Q: The target is an isochorismatase family protein from Kribbella: MQSVQALLIIDLQLGSLAAVPESERLLERVGELLAKARAAGVLIVHVQNDGAPGTADAPGGPGWELHFGVEPGESIIRKLRDDSFAGTPLAKLLAAHDVQAVAICGLMSEMCVSATARTALARGLRVVLPHDAHSTTGIPATAVTPAISAETVSRVAEWALGDELELVEHAGELSFSN

The starting minibinder is: MLTPEEFFKLMKLVIEKAERNGADIDELMKKIEYLEAQVEGKDEDELTDEEKERMEELEEQVEEVWRELKNQ

Predicted complex (target, then binder):
């Protein structure tokens, strides 16, 4: 099993989930990761995006709310950009806990998940990404481009992160330890 | 902007979270499912003014349930 020291849950907010196909399966997989991380007592970071006014994840609306409850000792990081490190205390928080390896999960595969994973890798962290614990909405067709399914977008996003990414097929393969 | 399908999924997600926090959601879930069935398959531009009004009323009811729980 892959062993990591922190779990980063990216943007699992009600408004974002409403647009994700088969979000129930995603929530089951992330719920399993969350339970394992809690049992191991490792750092858990809930990243919460502050969407622009009028968006489904705008602060103050029900869509901004996190799906999972946050327990005492877990961290919430609010962000304005796709990259969870940008303008946030995330790097400082990880360093304060001596984290060298993280699991990343959540939404959206090609946006906030990808941006966060790329920065984590660039900062020298080991990044473990469970294939079944990130998702997206897909890309609608335009007059000149075809629609692309959520499954295909998610697969390309994880593939594009390159050889340094530790991709695991199933969330259940992860283990957590300090 | 949420499509009608996304709107009803959001309403369900909100009240299901409220239920996990102790709210009784049975009547509100029935209202959500009933209105969802009435507008099934419609795009935003196919909704009547009455249907839009009922969706707004539903949204207000769902938000009130959530707001009450957050204030406890």
């Amino acid at each position: 099993m892959q062993s990591v020291q922190a779990l980063l849950i990216i943007d699992l907010q009600l408004g974002s989930l409403a647009a994700v196909p088969e979000s129930e399966r995603l929530l089951e997989r992330v719920g399993e990761l969350l339970a394992k991380a809690r049992a191991a007592g490792v750092l858990i970071v809930h990243v919460q995006n502050d969407g622009a006014p009028g968006t489904a994840d705008a602060p103050g609306g029900p869509g901004w709310e996190l799906h999972f409850g946050v327990e005492p000792g877990e961290s919430i990081i609010r962000k304005l950009r796709d990259d969870s490190f940008a303008g946030t205390p995330l790097a400082k928080l990880l360093a304060a806990h001596d984290v060298q390896a993280v699991a990343i999960c959540g939404l959206m595969s090609e946006m906030c998940v990808s941006a966060t994973a790329r920065t984590a890798l660039a900062r020298g962290l080991r990044v473990v990404l469970p294939h079944d614990a990130h998702s997206t909405t897909g890309i609608p067709a335009t007059a000149v481009t075809p629609a692309i399914s959520a499954e295909t977008v998610s697969r390309v996003a994880e593939w594009a992160l390159g050889d340094e990414l530790e991709l695991v097929e199933h969330a259940g393969e992860l283990s957590f330890s300090n | 902007m949420l499509t009608p399908e996304e709107f009803f999924k959001l309403m369900k997600l909100v009240i299901e979270k409220a239920e996990r926090n102790g709210a009784d959601i049975d009547e509100l879930m029935k209202k959500i499912e009933y209105l969802e069935a009435q507008v099934e398959g419609k795009d935003e531009d196919e909704l009547t003014d009455e249907e839009k009004e009922r969706m707004e009323e539903l949204e207000e009811q769902v938000e009130e349930v959530w707001r009450e729980l957050k204030n406890q």

A: All structures and outcomes here are computed, not measured in a laboratory.

Q: What do L2K, E6V and L13H do to the starting design?

A: It is predicted to bind far worse. In the binder's first helix, His13 keeps leucine's contacts with target Leu14, Leu17 and Ala18, but a polar ring probably suits that greasy patch poorly. Binder Lys9 also loses its hydrogen bond to target Ser23. The start remains the baseline.

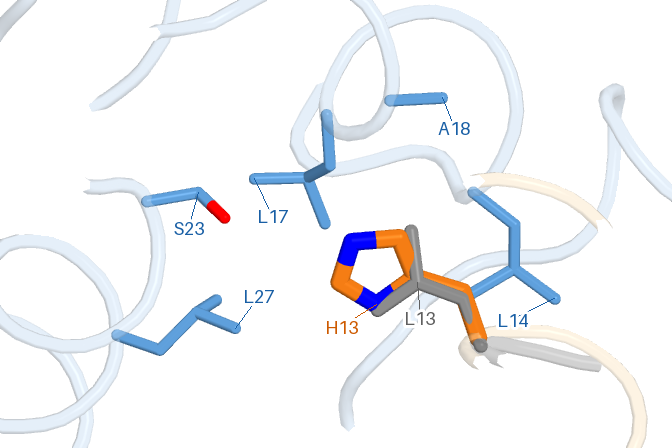
L13H near target Leu14, Leu17 and Ala18, with old side chains gray, new ones orange and target residues blue. In every panel, a dashed line is a polar contact in that particular model; the text counts only contacts that most of the models share.

Q: How about E6Q, R20P and E63K?

A: The ranking is about the same, so the baseline stays. Binder Gln6 reaches target Ala18 as well as Ala19. Proline removes the hydrogen bond from binder position 20 to target His67's backbone, but binder Lys17 picks one up, perhaps compensating.

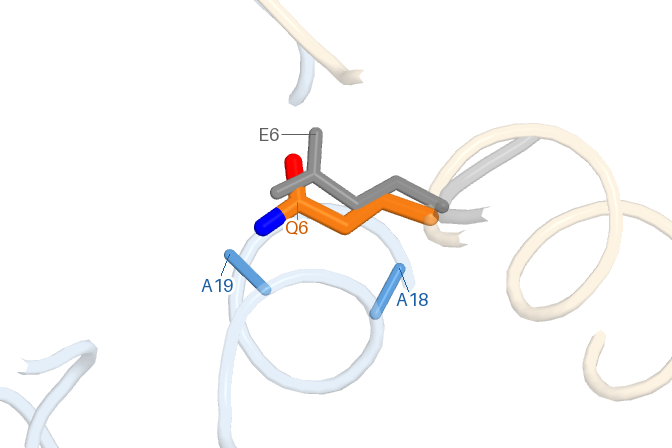
E6Q beside target Ala18 and Ala19.

Q: And L10V, L13V and K17E, all in the first helix?

A: That design ranks far lower, and the binder shifts position. Neither shorter valine reaches target Leu14, and binder Glu17 lacks lysine's hydrogen bond to target Leu66's backbone. Either loss could matter.

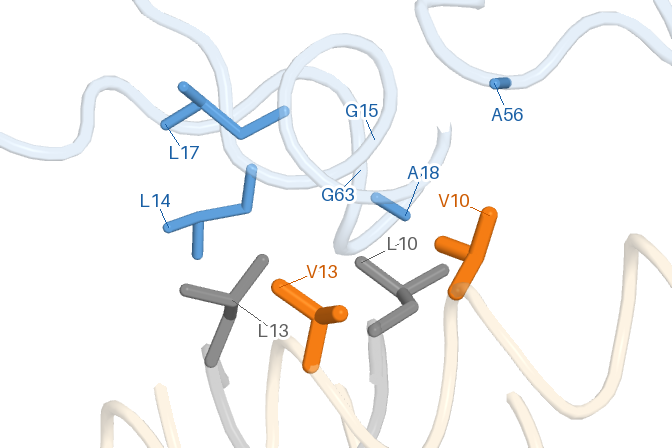
L10V and L13V near target Leu14, Gly15, Leu17 and Ala18.

Q: What happens with E6N, K17R and E63T?

A: Predicted binding is weaker. Binder Arg17 preserves the bond to target Leu66, but binder Leu13 loses target Leu14, and binder Arg20 loses target His67. The bulkier arginine may disturb its neighbors, though it isn't tested alone.

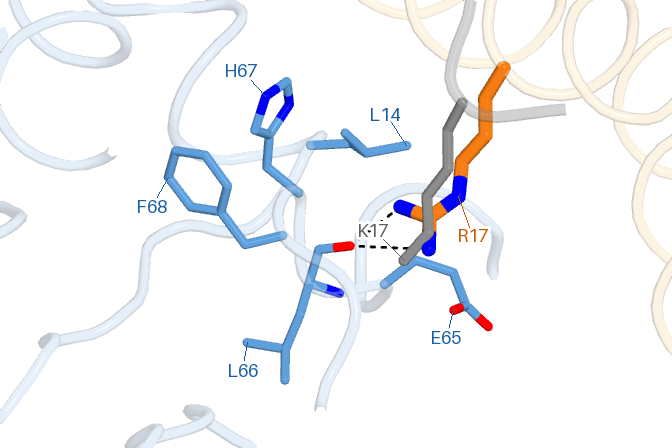
K17R near target Leu14, Leu66 and His67.

Q: What about swapping charges with E6R and K17E?

A: The pair is predicted to bind far more weakly. No reliable arrangement emerges, so new contacts can't be described. Glutamate cannot donate binder Lys17's hydrogen bond to a backbone carbonyl, which may contribute.

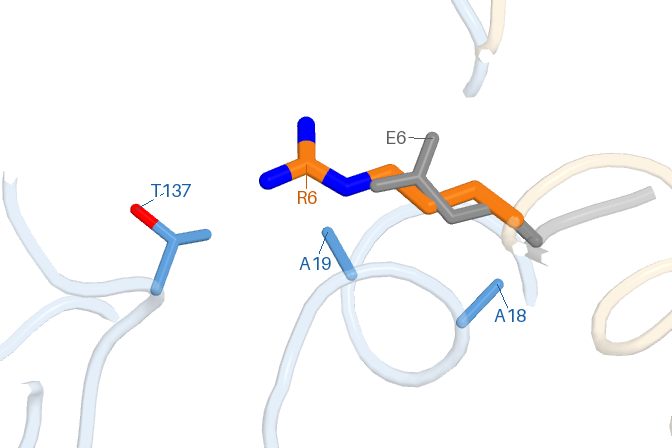
E6R with target Ala18 and Ala19.

Q: How do V14L, K17S and R20T fare?

A: They rank far lower, again without a trustworthy placement. In the baseline, binder Val14 rests on target Leu14 and Pro62, while binder Lys17 and Arg20 reach the target's backbone. Serine and threonine may be too short for that.

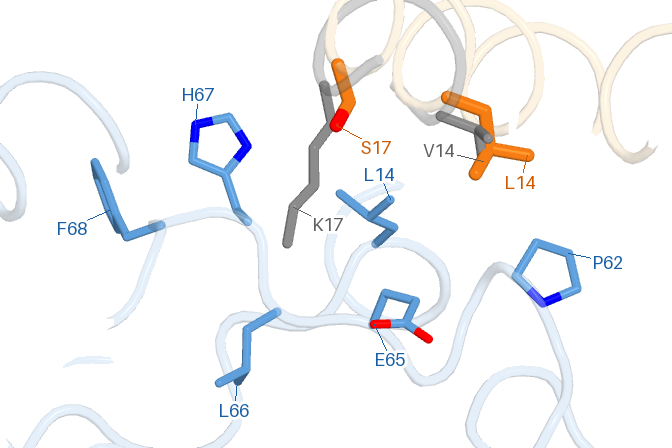
V14L and K17S near target Leu14, Pro62 and Leu66.

Q: And K17L with R20Y?

A: Predicted binding is far worse, and the model finds no dependable fit. Both positive side chains facing the target's Leu66–His67 loop are gone, and leucine offers no hydrogen bond donor.

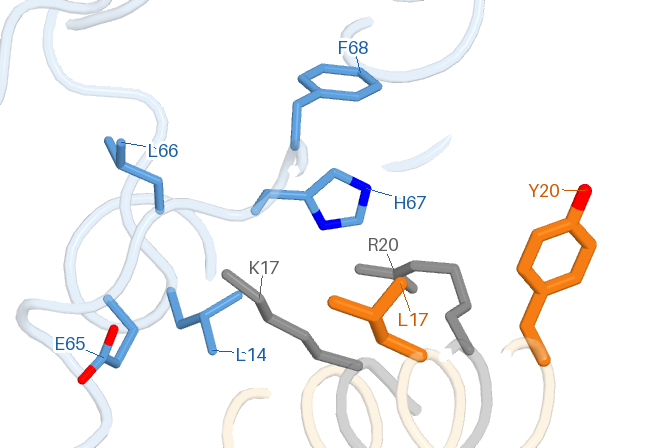
K17L and R20Y near target Leu66 and His67.

Q: What comes of E6Q with E59Q?

A: This design is predicted to bind better and becomes the baseline. Binder Gln6 adds target Ala18 to its contact with Ala19, while position 59, in the third helix, makes no lasting contact either way. Removing negative charge may help against this acidic target surface, but neither mutation is isolated.

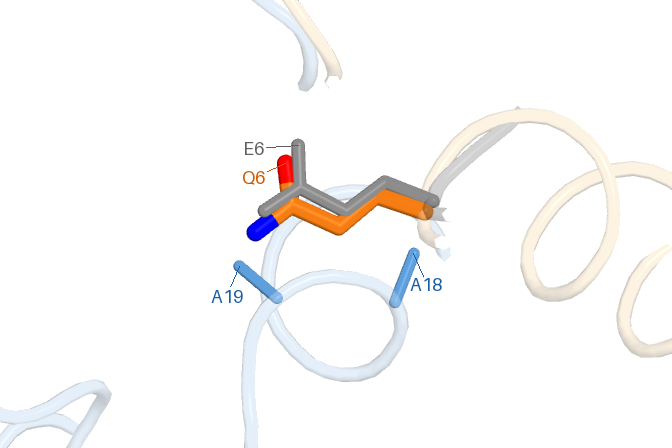
E6Q next to target Ala18 and Ala19.

Q: From there, what do L2T, Q6I and K9M do?

A: The ranking barely moves, and the baseline holds. Binder Ile6 covers the same two alanines, while Thr2 loses target Ala56. Binder Met9 keeps target Ala18 but gives up hydrogen bonds to Ser23 and Val20's backbone, so those seem dispensable in this combination.

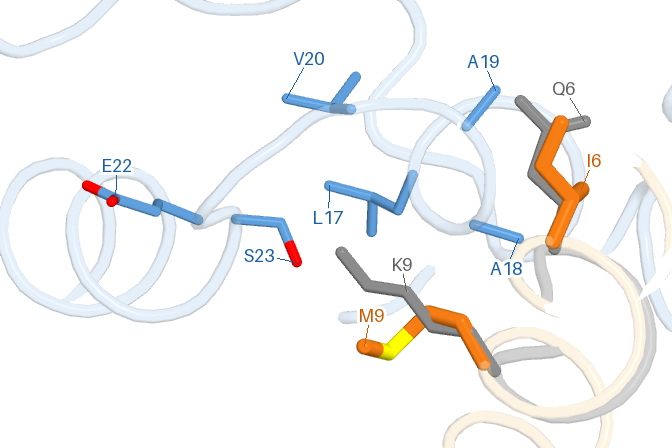
K9M and Q6I near target Ala18, Ala19, Val20 and Ser23.

Q: How about K9W and K17H?

A: Together they rank far lower. Binder Trp9 keeps the bond to target Ser23 and reaches Glu24, but loses Val20. Binder His17 touches target Leu14 and Glu65 without bonding to Leu66, plausibly the costlier loss.

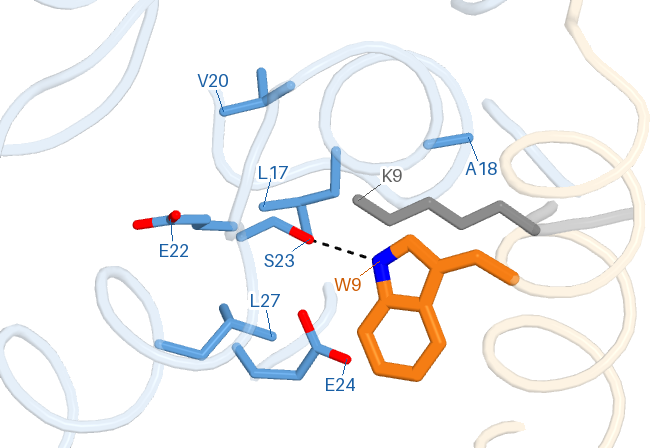
K9W near target Ala18, Val20, Ser23 and Glu24.

Q: And K17V, R20H and K70H?

A: This design is predicted to bind far more weakly. Binder Val17 lies against target Leu14, but the bonds to target Leu66 and His67 both disappear, suggesting that packing cannot replace them. Binder position 70 only grazes target Glu65, before and after.

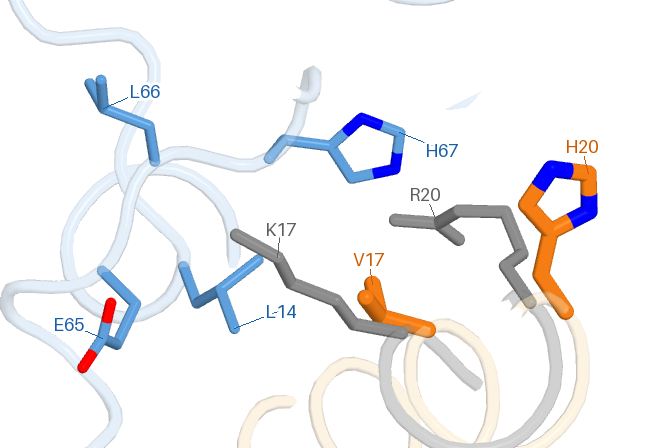
K17V and R20H near target Leu14, Leu66 and His67.

Q: What about L10Y, E53A and L69M?

A: Predicted binding is tighter, making this the baseline. Binder Leu10 touches only target Leu14, whereas Tyr10 also spreads across Gly15, Ala18, Pro62 and Gly63, and hydrogen bonds to Gly63's backbone. These small residues plausibly leave room for a ring. In the binder's third helix, Ala53 makes no lasting contact and Met69 brushes target Glu65, though either may contribute.

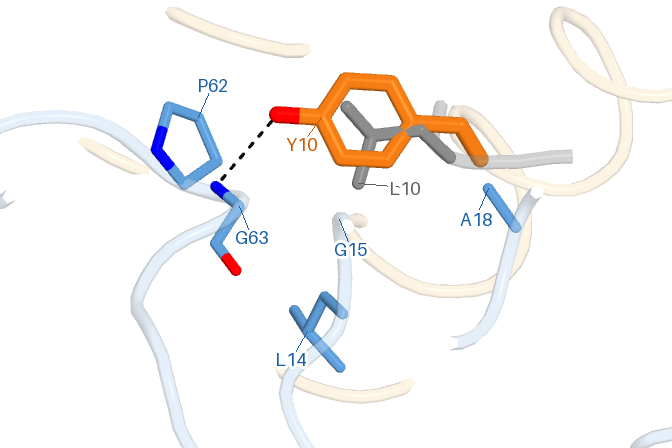
L10Y among target Leu14, Gly15, Ala18, Pro62 and Gly63.

Q: What follows from K9Y, Y10G and R20Q?

A: The design ranks far lower. Binder Gly10 abandons nearly all of tyrosine's contacts and may loosen the helix. Binder Gln20 loses target His67, and Tyr9 keeps target Ser23 but loses Ala18 and Val20.

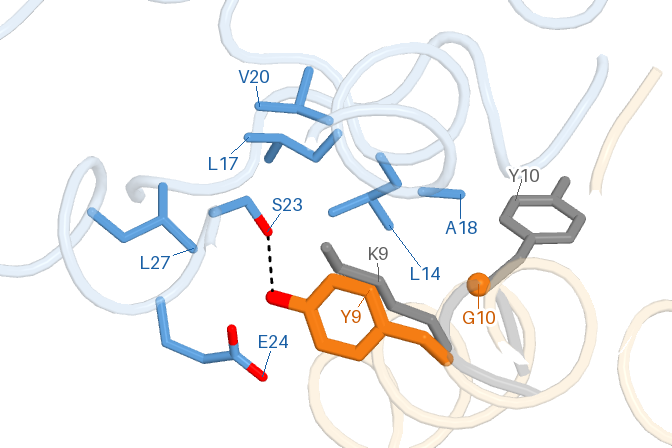
K9Y and Y10G near target Leu14, Ala18, Val20 and Ser23.

Q: And L2F, Y10K and W66V?

A: Predicted binding is far worse. Binder Lys10 only skims tyrosine's site, and Val66, in the third helix, loses tryptophan's contacts with target Gly60, Gly61, Pro62 and Glu65. Binder Phe2 gains packing on target Gly15, Ala18 and Ala56, apparently too little to compensate.

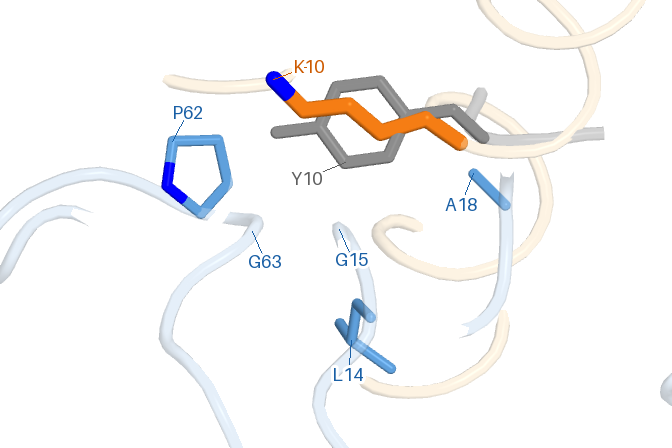
Y10K near target Ala18, Pro62 and Gly63.

Q: What do D24S, A53E and M69L do?

A: They rank lower. Binder positions 24 and 53 make no lasting contacts, Leu69 loses methionine's light touch on target Glu65, and binder Tyr10 slips off target Pro62. The contacts explain little, but two mutations are reversions, so tyrosine may not account for the whole earlier gain.

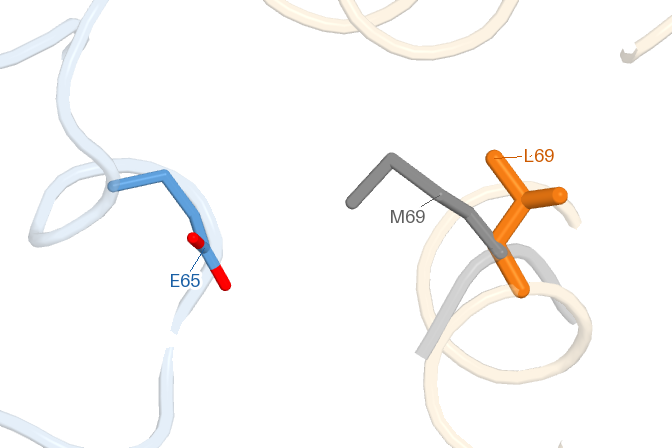
M69L near target Glu65.

Q: Which design is best overall?

A: The one carrying E6Q, L10Y, E53A, E59Q and L69M. It ranks far higher than the start, with a confidently predicted interface: MLTPEQFFKYMKLVIEKAERNGADIDELMKKIEYLEAQVEGKDEDELTDEEKARMEELQEQVEEVWREMKNQ

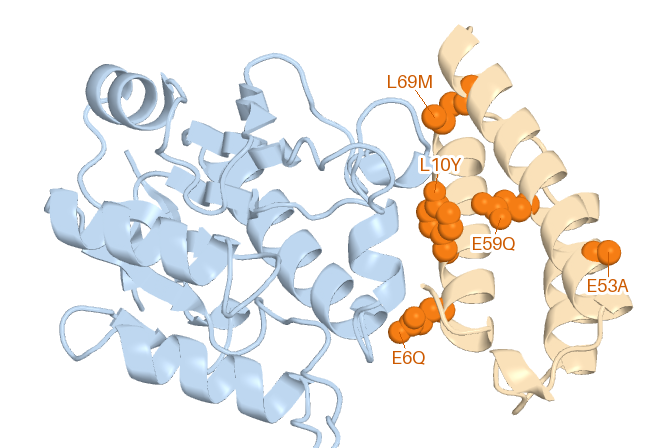
The final complex, with the target pale blue, the binder pale orange and side chains that differ from the start as orange spheres.

Q: What does this target want from a binder?

A: The predictions favor a first helix with tyrosine at position 10, spanning target Leu14, Pro62 and Gly63, flanked by nonpolar Leu13 and Val14. Binder Lys17 supplies a long donor to target Leu66's backbone, and every step replacing it ranks lower, though always alongside other mutations. Binder Arg20 bonds to target His67, but its loss is tolerated in one combination. In the third helix, Trp66 covers target Gly60 through Pro62 and joins Lys70 in engaging target Glu65.

Binder position 6 accepts neutral glutamine or isoleucine beside the target's alanines, and position 9 accepts lysine or methionine. With the caution that mutations come in groups, the predictions favor avoiding smaller side chains at 10, 13 and 66, rings at 9, and acidic, short or nonpolar residues at 17.